Q: How can a small helical protein grip a site where hydrophobic helix surfaces lie among charged side chains and a polar loop? The target is a tail assembly chaperone from Thomasclavelia spiroformis, possibly a single domain of it, and the minibinder has 82 residues.

Target: MELTINGKVYQFKASIAFMRLANNLVEEKVDNTNLAQKVGLRYLIAGLIDGDVEQLINALDFMNTGFDQRLTRKEIEDFIEDENVDVDGIFEMVLDFLSKANVSKRTYNVLMEQVNREKARRKAMMKA

Starting binder: MFSAFIVFLRVLLEQLREKAAKLRQKRKKGEADVSELKSLVKQFKSFKAFASQSSESYRELKKPVKSIRKELDELIKEFEKQ

Predicted complex (target, then binder):
């Protein structure tokens, strides 16, 4: 996955390092390793589905980890704040990428099944 | 109203309920360890801290959180009788 930011091309990968960084988001907040396992990646993806800009920043930052052309969090924030940037398009691109990547596609699919089941439950209740 | 974050939290809360049910079954068989109860109580406290980041998510989960708290309180009392 690639983005051009301020005329520079940055690369992104759903790496194991990305997965570890995402999982640390929750371990930092909930001092409990058993609850925290793979929970942070679900937390990140749920935020992306909801349009949570903080999680978009985290996803881009973590996926750029390990590349020679480095992207700072401030550069990501400035990019997202730019009125000419299609931020909804960036959310869609990141979610599509994570839905296909080996380290995240299972987590994405399980979460989407749960979200779709809840939507269907609420729709059925509204028909009644 | 609807949010993937709330769905995510409901799934975590159901996992805690399943762990509590398994611990209760182990206790009935005489196989339960107090350390498992302490771990489960800690996990529940961590979940509440995590969920409180949003007042909307806490409000959505109020009933199931209360239900699991009651189950844990009963489990604690059962362990104290041993």
């Amino acid at each position: 996955m690639e983005l051009t930011i301020n005329g520079k091309v940055y690369q992104f990968k759903a790496s194991i390092a990305f997965m570890r960084l995402a999982n640390n988001l929750v371990e930092e907040k909930v001092d409990n390793t058993n609850l925290a396992q793979k929970v942070g990646l679900r937390y990140l993806i749920a935020g992306l589905i909801d349009g949570d800009v903080e999680q978009l920043i985290n996803a881009l930052d973590f996926m750029n980890t390990g590349f020679d052309q480095r992207l700072t969090r401030k550069e990501i924030e400035d990019f997202i704040e730019d009125e000419n940037v299609d931020v909804d398009g960036i959310f869609e691109m990141v979610l599509d990428f994570l839905s296909k990547a080996n380290v995240s596609k299972r987590t994405y699919n399980v979460l989407m099944e749960q979200v779709n089941r809840e939507k269907a439950r609420r729709k059925a209740m509204m028909k009644a | 109203m609807f949010s993937a974050f709330i769905v995510f939290l409901r799934v975590l809360l159901e996992q805690l309920r399943e762990k509590a049910a398994k611990l209760r079954q182990k206790r009935k068989k005489g196989e339960a360890d107090v350390s498992e109860l302490k771990s489960l109580v800690k996990q529940f406290k961590s979940f509440k801290a995590f969920a409180s980041q949003s007042s909307e998510s806490y409000r959505e989960l109020k009933k199931p959180v209360k239900s699991i708290r009651k189950e844990l309180d009963e489990l604690i009392k059962e362990f104290e009788k041993q």

A: It has to cover the nonpolar surfaces without stranding charges or hydrogen-bonding groups. All structures and binding effects here are computed, and none has been tested experimentally.

Q: The opening round is F5Y+L16I, in the binder's first helix. Phe5 rests on target Tyr43, its backbone hydrogen-bonded to Asp50, while Leu16 has no lasting contact. Does the binder get worse?

A: No, it is predicted to bind better, and becomes the working design. Tyr5 keeps those contacts, reaches target Ala46 and Gly47, and hydrogen-bonds to Asp52 and Gln55. Ile16 stays off the interface, so the new hydroxyl is the likelier cause, though it isn't tested alone.

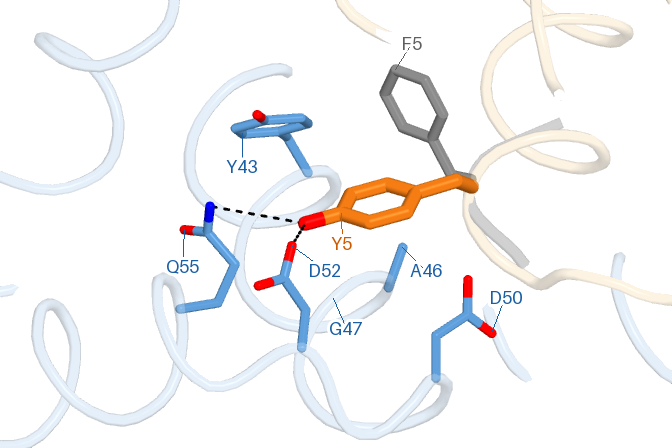
F5Y near target Tyr43, Asp52 and Gln55, with the old side chain gray, the new one orange and target residues blue. Here and below, any dashes link polar atoms that lie close in one sampled model; some don't hold up in repeat predictions, and the text doesn't count them.

Q: Take A4Q+V7Y. Ala4 sits against target Ala46 and Ile49, with a backbone hydrogen bond to Asp50, and Val7 against Gln114, Val115 and Glu118. How does affinity change?

A: Predicted affinity falls sharply, and the pair is dropped. No reliable binding arrangement emerges. Both side chains grow, so crowding is plausible.

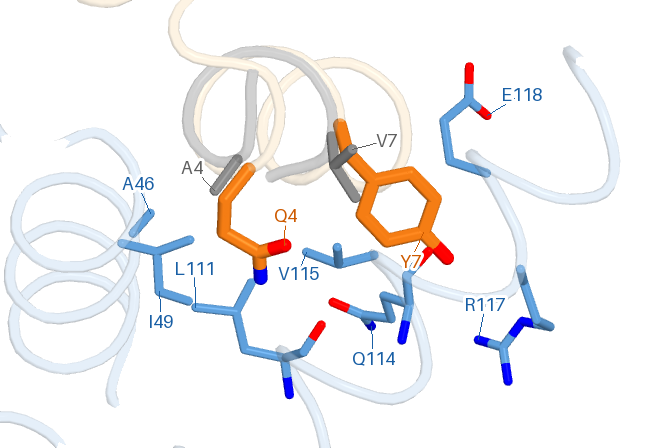
A4Q+V7Y laid onto the earlier design's pose, near target Ala46, Ile49 and Val115.

Q: In F2Y+R10L, Phe2, ahead of the first helix, lies on target Val115, Glu118, Lys119 and Arg122. Arg10 forms a salt bridge with Glu118 but sits near the target's Arg121 and Arg122. Upgrade or downgrade?

A: Neither; it is a predicted sideways move and isn't kept. Tyr2 retains only Lys119 and Arg122, and Leu10 grazes Glu118. Losing an attraction along with the repulsions may roughly cancel out.

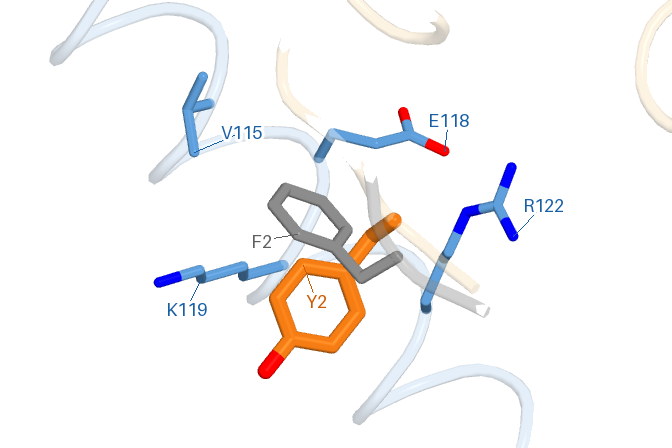
F2Y beside target Val115, Glu118, Lys119 and Arg122.

Q: F2V+K42G shrinks that same Phe2 and removes Lys42, in the second helix, which pairs with target Asp31. Can I order it without fear of losing binding?

A: Yes, predicted binding improves, and both carry forward. Val2 touches just the target's Glu118 and Lys119, the Asp31 salt bridge disappears, and binder Met1 loses a backbone hydrogen bond to Arg122. Tyr5 picks up target Asp50, but the contacts don't really explain the gain.

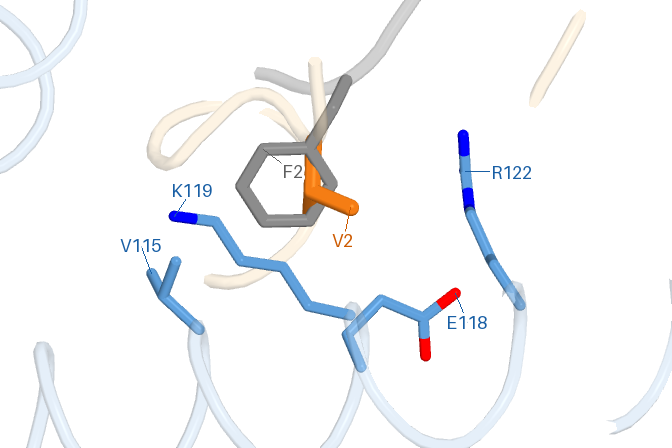
F2V beside target Val115, Glu118, Lys119 and Arg122.

Q: In F8L+S39V+F50L, Phe8 covers target Val39, Arg42 and Tyr43, Phe50 meets target Val26 and Tyr43, and Ser39 has no stable partner. Should these go into affinity maturation?

A: Yes, they seem to boost predicted binding, and all join the working design. Leu8 keeps the target's Arg42 and Tyr43, Leu50 touches Val30 and Tyr43, and binder Val39 finds no regular partner. Leucines may fit around Tyr43 more easily than rigid rings, but the credit can't be divided.

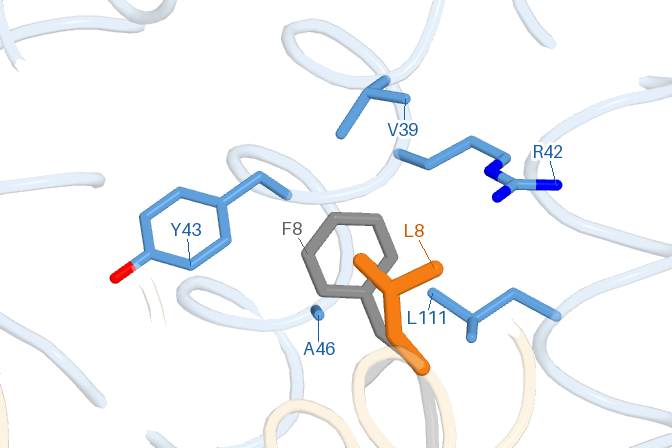
F8L near target Val39, Arg42 and Tyr43.

Q: Consider Y5E+L8V+L12F. Tyr5 spans target Tyr43, Ala46, Gly47 and Asp50 and hydrogen-bonds to Asp52 and Gln55. Leu8 touches Arg42 and Tyr43, and Leu12 the target's Val39. Is this a weaker binder?

A: Yes, it is predicted to bind worse and is set aside. Glu5 hydrogen-bonds to target Tyr43 but brings negative charge near Asp50. Val8 loses Tyr43, and Phe12 touches target Leu35 instead of Val39. Repulsion and thinner packing probably both contribute.

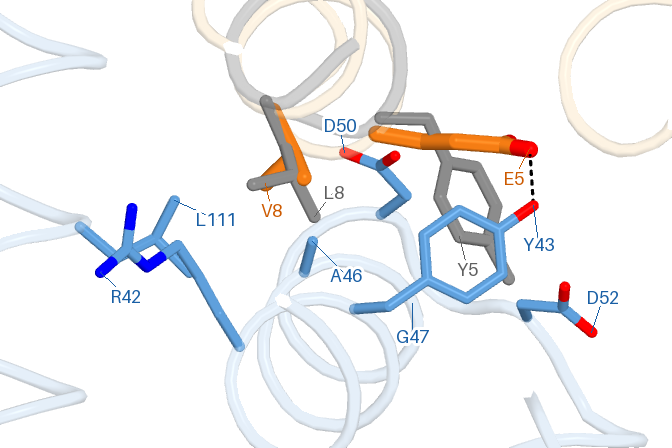
Y5E+L8V near target Arg42, Tyr43, Asp50 and Asp52.

Q: With Q43D+K45R, in the second helix, Gln43 only brushes target Asn34 and Leu35, and Lys45 has no consistent contact. What happens to affinity?

A: Predicted affinity holds steady, so the working design stands. Asp43 hydrogen-bonds to target Thr33 and touches Leu35, while Arg45 reaches Val30. The cost of drawing charged groups out of water may offset these contacts.

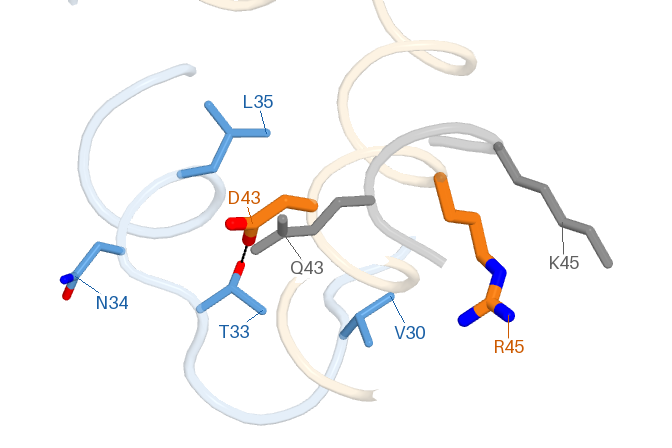
Q43D+K45R beside target Val30, Thr33, Asn34 and Leu35.

Q: Y5V+Q43D+S46I replaces Gln43 again, along with Tyr5 and its hydrogen bonds to target Asp52 and Gln55, and Ser46, which skims Val30, Asp31 and Leu35. Is that a step up or down?

A: A predicted step up, and all three are adopted. Val5 keeps the target's Tyr43, Ala46 and backbone bond to Asp50, so the tyrosine's hydrogen bonds are dispensable here. Ile46 nestles among target Val26, Glu28, Val30, Thr33 and Leu35. Asp43 hydrogen-bonds to Thr33 and the backbone of Asn34 and Leu35. Since Asp43 brought no gain alongside Arg45, the nonpolar bulk of Ile46 is a likely contributor, perhaps steadying the loop for the aspartate.

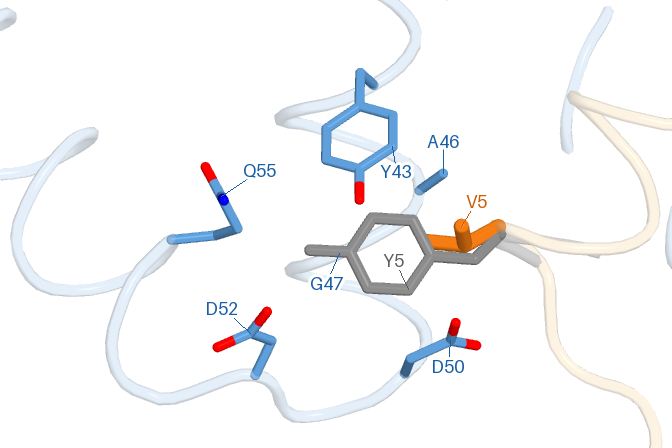
Y5V near target Tyr43, Ala46, Asp50 and Asp52.

Q: I46P+L50V changes that Ile46 and also Leu50, which now lies on target Val39 and Tyr43. Is it safe to order?

A: No, predicted binding drops, and it is discarded. Neither new residue holds a contact, the binder shifts position, and Asp43 loses hydrogen bonds to the target loop. Proline lacks the backbone NH a helix needs, and valine may be too short to reach.

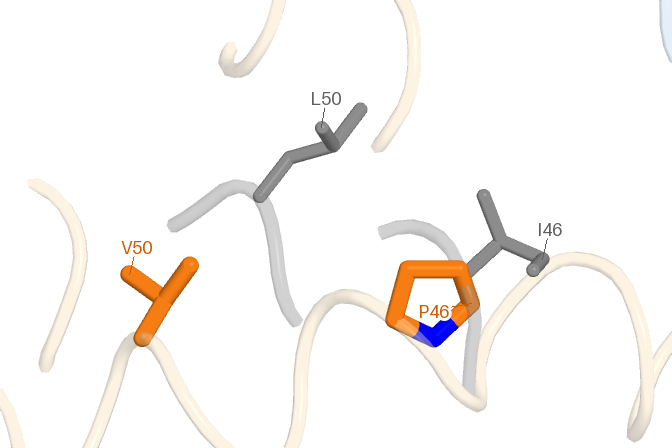
I46P+L50V, with the old binder laid onto the new pose and no target residue close enough to draw.

Q: In A4R+V5M+L50F, Ala4 faces target Ala46 and Ile49, Val5 touches Tyr43 and Ala46, and Leu50 touches Val39 and Tyr43. Do these belong in affinity maturation?

A: No, they severely undermine predicted binding and are left out. The complex has no dependable modelled arrangement. Arginine may be too large for alanine's place, although the other substitutions could share the blame.

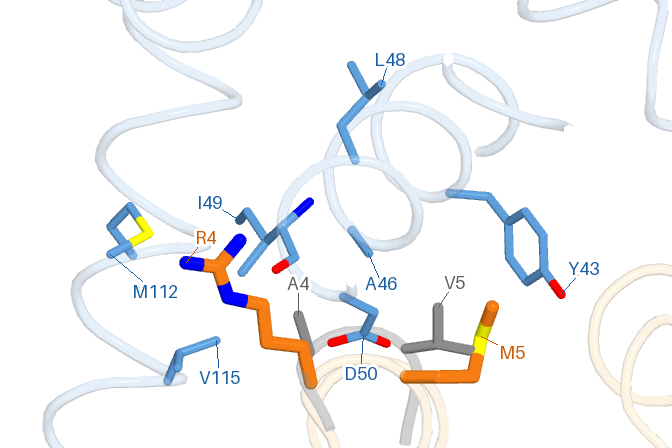
A4R+V5M laid onto the earlier design's pose, near target Tyr43, Ala46, Ile49 and Asp50.

Q: V5Q+L12P+D43E alters Val5 on target Tyr43 and Ala46, Leu12 at the fringe of Leu35, Val39 and Arg42, and Asp43 with its bonds to the target loop. Does binding suffer?

A: Yes, it is predicted to be far worse, and nothing is kept. Gln5 preserves valine's contacts, but Pro12 has none and probably distorts the first helix. Glu43 touches target Leu35 without the hydrogen bonds, suggesting that an extra methylene misplaces the carboxylate.

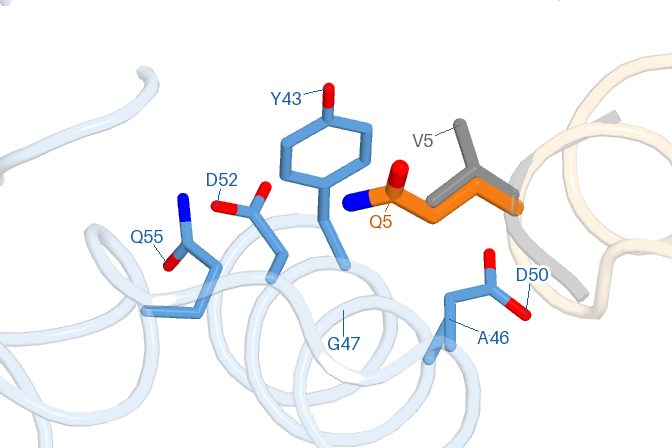
V5Q near target Tyr43, Ala46, Gly47 and Asp50.

Q: For S3D+I46E, Ser3, just before the first helix, hydrogen-bonds to target Asp50, and Ile46 sits among Val26, Glu28, Val30, Thr33 and Leu35. Which way does affinity move?

A: Predicted affinity falls steeply, so the working design is unchanged. Asp3 trades the hydrogen bond for a like charge beside target Asp50. Glu46 keeps only Val26 and Leu35, nonpolar neighbors that presumably cannot compensate its charge.

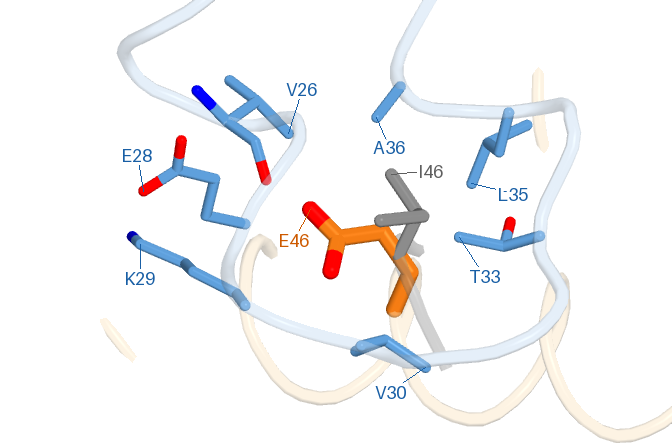
I46E near target Val26, Glu28, Val30 and Leu35.

Q: In V5L+K19L+G42E, Val5 rests on target Tyr43 and Ala46, Lys19 in the first helix grazes Asn34, and Gly42 skims Val30, Asn32 and Thr33. Upgrade or downgrade?

A: A predicted downgrade, not adopted. Leu19 settles on target Asn34, but Leu5 loses Ala46 and Glu42 only brushes Asn32. Binder Ile46 also loses the target's Glu28 and Leu35, so disturbed packing at the loop may be responsible.

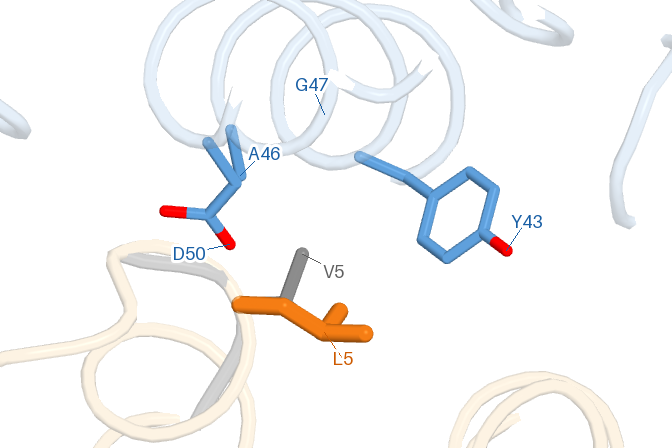
V5L near target Tyr43, Ala46 and Asp50.

Q: G42A+Q53A adds a methyl to that Gly42 and trims Gln53, a second-helix residue that touches and hydrogen-bonds to target Tyr43. Can I order it and keep my binding?

A: Yes, predicted binding holds steady, though the pair isn't carried forward. Ala42 gains target Val30, Ala53 scarcely reaches Tyr43, and Asp43 loses its bond to the Asn34 backbone. Gains and losses may balance.

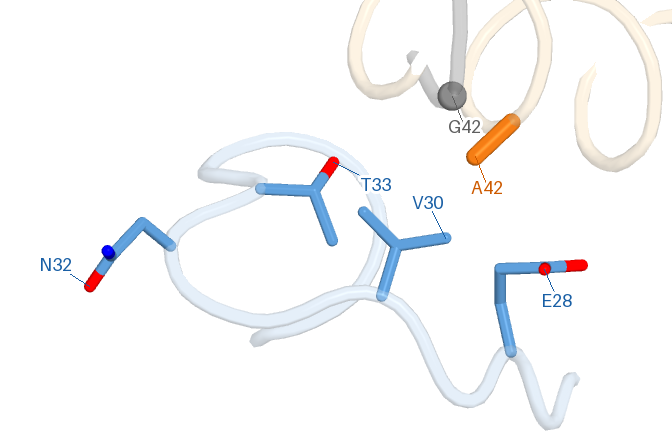
G42A near target Val30, Asn32 and Thr33.

Q: F47V+A49R is also in the second helix. Phe47 has no persistent target contact, and Ala49 just brushes target Glu28. Should it go into affinity maturation?

A: Yes, it appears to strengthen predicted binding, and both enter the working design. Arg49 forms a salt bridge with target Glu28 and a hydrogen bond to the Glu27 backbone. Val47 only grazes Leu35, while binder Leu12, Val39 and Ile46 gain target Leu35, Asn34 and Ala36, respectively. Arginine suits this acidic loop, but removing the ring may also help the binder settle.

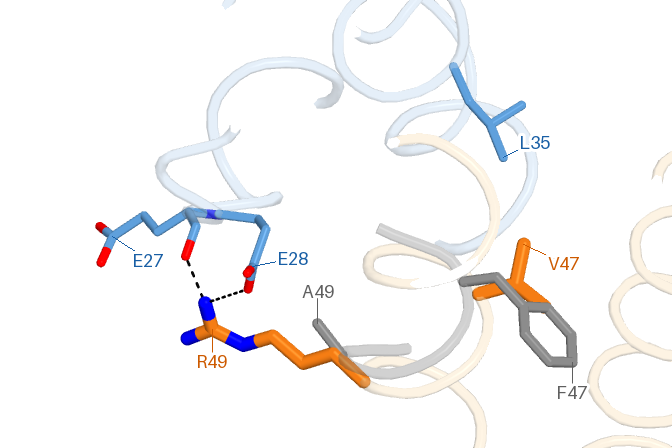
F47V+A49R near target Glu27, Glu28 and Leu35.

Q: In S3D+V7D+I46V, Ser3 bonds to target Asp50, Val7 lies on Gln114, Val115 and Glu118, and Ile46 on Glu28, Leu35 and Ala36. Is the result a poorer binder?

A: Yes, by prediction, and it is dropped. Both aspartates form salt bridges with target Arg122, but Asp7 sits near negative Glu118, and binder Val2 loses Glu118, Lys119 and Arg122. Val46 still fits against the target loop, so the new charges are the likelier problem.

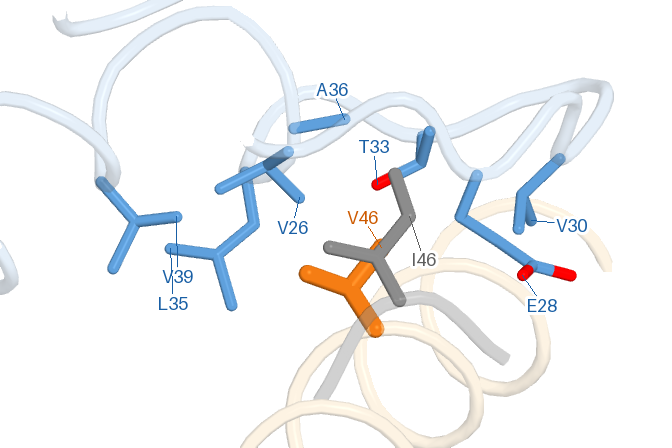
I46V near target Val30, Thr33, Leu35 and Ala36.

Q: A4L+L50F enlarges Ala4, against target Ala46 and Ile49, and Leu50, against Val39 and Tyr43. How does affinity respond?

A: Predicted affinity falls sharply, and neither is kept. Leu4 adds target Leu111 and Val115, and Phe50 adds Leu25, Val26 and Gly40, yet binder Val2 loses Glu118, Lys119 and Arg122. The extra bulk may wedge the binder's tip away, so more local contact need not mean a better fit.

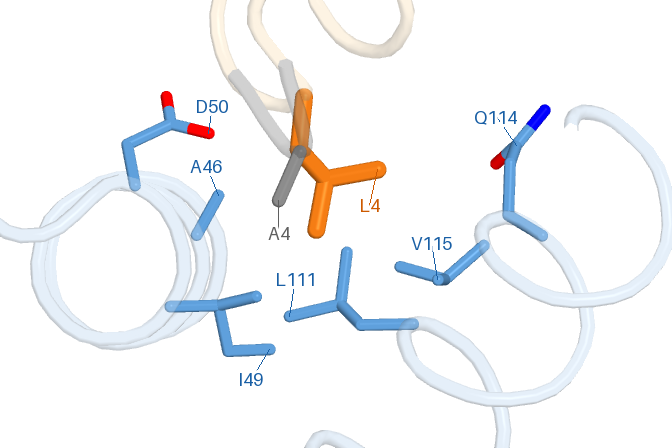
A4L near target Ala46, Ile49, Leu111 and Val115.

Q: In V5M+L8F+V39A, Val5 touches target Tyr43 and Ala46, Leu8 touches Arg42 and Tyr43, and the binder's Val39 touches Asn34. Is it a gain or a loss?

A: A predicted loss, so the working design stays. Met5 matches valine's contacts, Phe8 adds target Ala46, and Ala39 touches Thr33 instead. Binder Leu12, Lys38 and Ile46 lose target Leu35, Asn32 and Ala36, respectively, hinting that the loop is held less snugly.

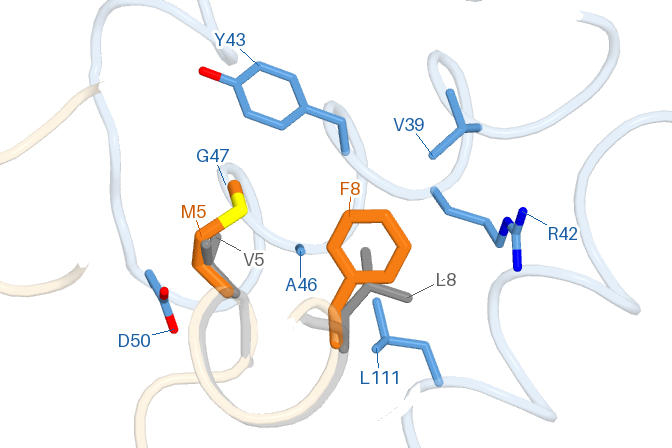
V5M+L8F near target Arg42, Tyr43, Ala46 and Asp50.

Q: Which design comes out best overall?

A: The working design from the F47V+A49R round. It has a confidently modelled interface and is predicted to bind far better than the start. It carries F2V+F5V+F8L+L16I+S39V+K42G+Q43D+S46I+F47V+A49R+F50L.

Final binder: MVSAVIVLLRVLLEQIREKAAKLRQKRKKGEADVSELKVLVGDFKIVKRLASQSSESYRELKKPVKSIRKELDELIKEFEKQ

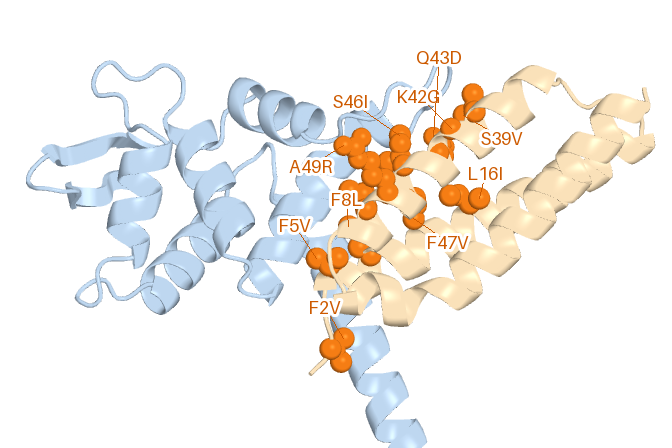
The final complex, with the target pale blue, the binder pale orange and side chains that differ from the start as orange spheres.

Q: What does this target want from a binder?

A: The predictions favor compact nonpolar side chains against its helices, though substitutions always come in groups, so single-position preferences are inferences. Binder Ala4 fits against target Ala46 and Ile49, and every variant enlarging it fares far worse. Val5, Leu8 and Leu50 surround target Tyr43, with tyrosine also workable at position 5. Val2, Val7 and Val11 line the target helix running from Gln114 to Arg122. Target Asp50 takes hydrogen bonds from Ser3 and the backbone at positions 4 and 5.

At the target's loop, the predictions favor a branched hydrophobe at binder position 46 near Leu35, a short aspartate at 43 for Thr33 and the neighboring backbone, and arginine at 49 for Glu28. They disfavor bulk at position 4, acidic side chains at 3, 5, 7 and 46, a return to phenylalanine at 8 or 50, and proline within either binding helix.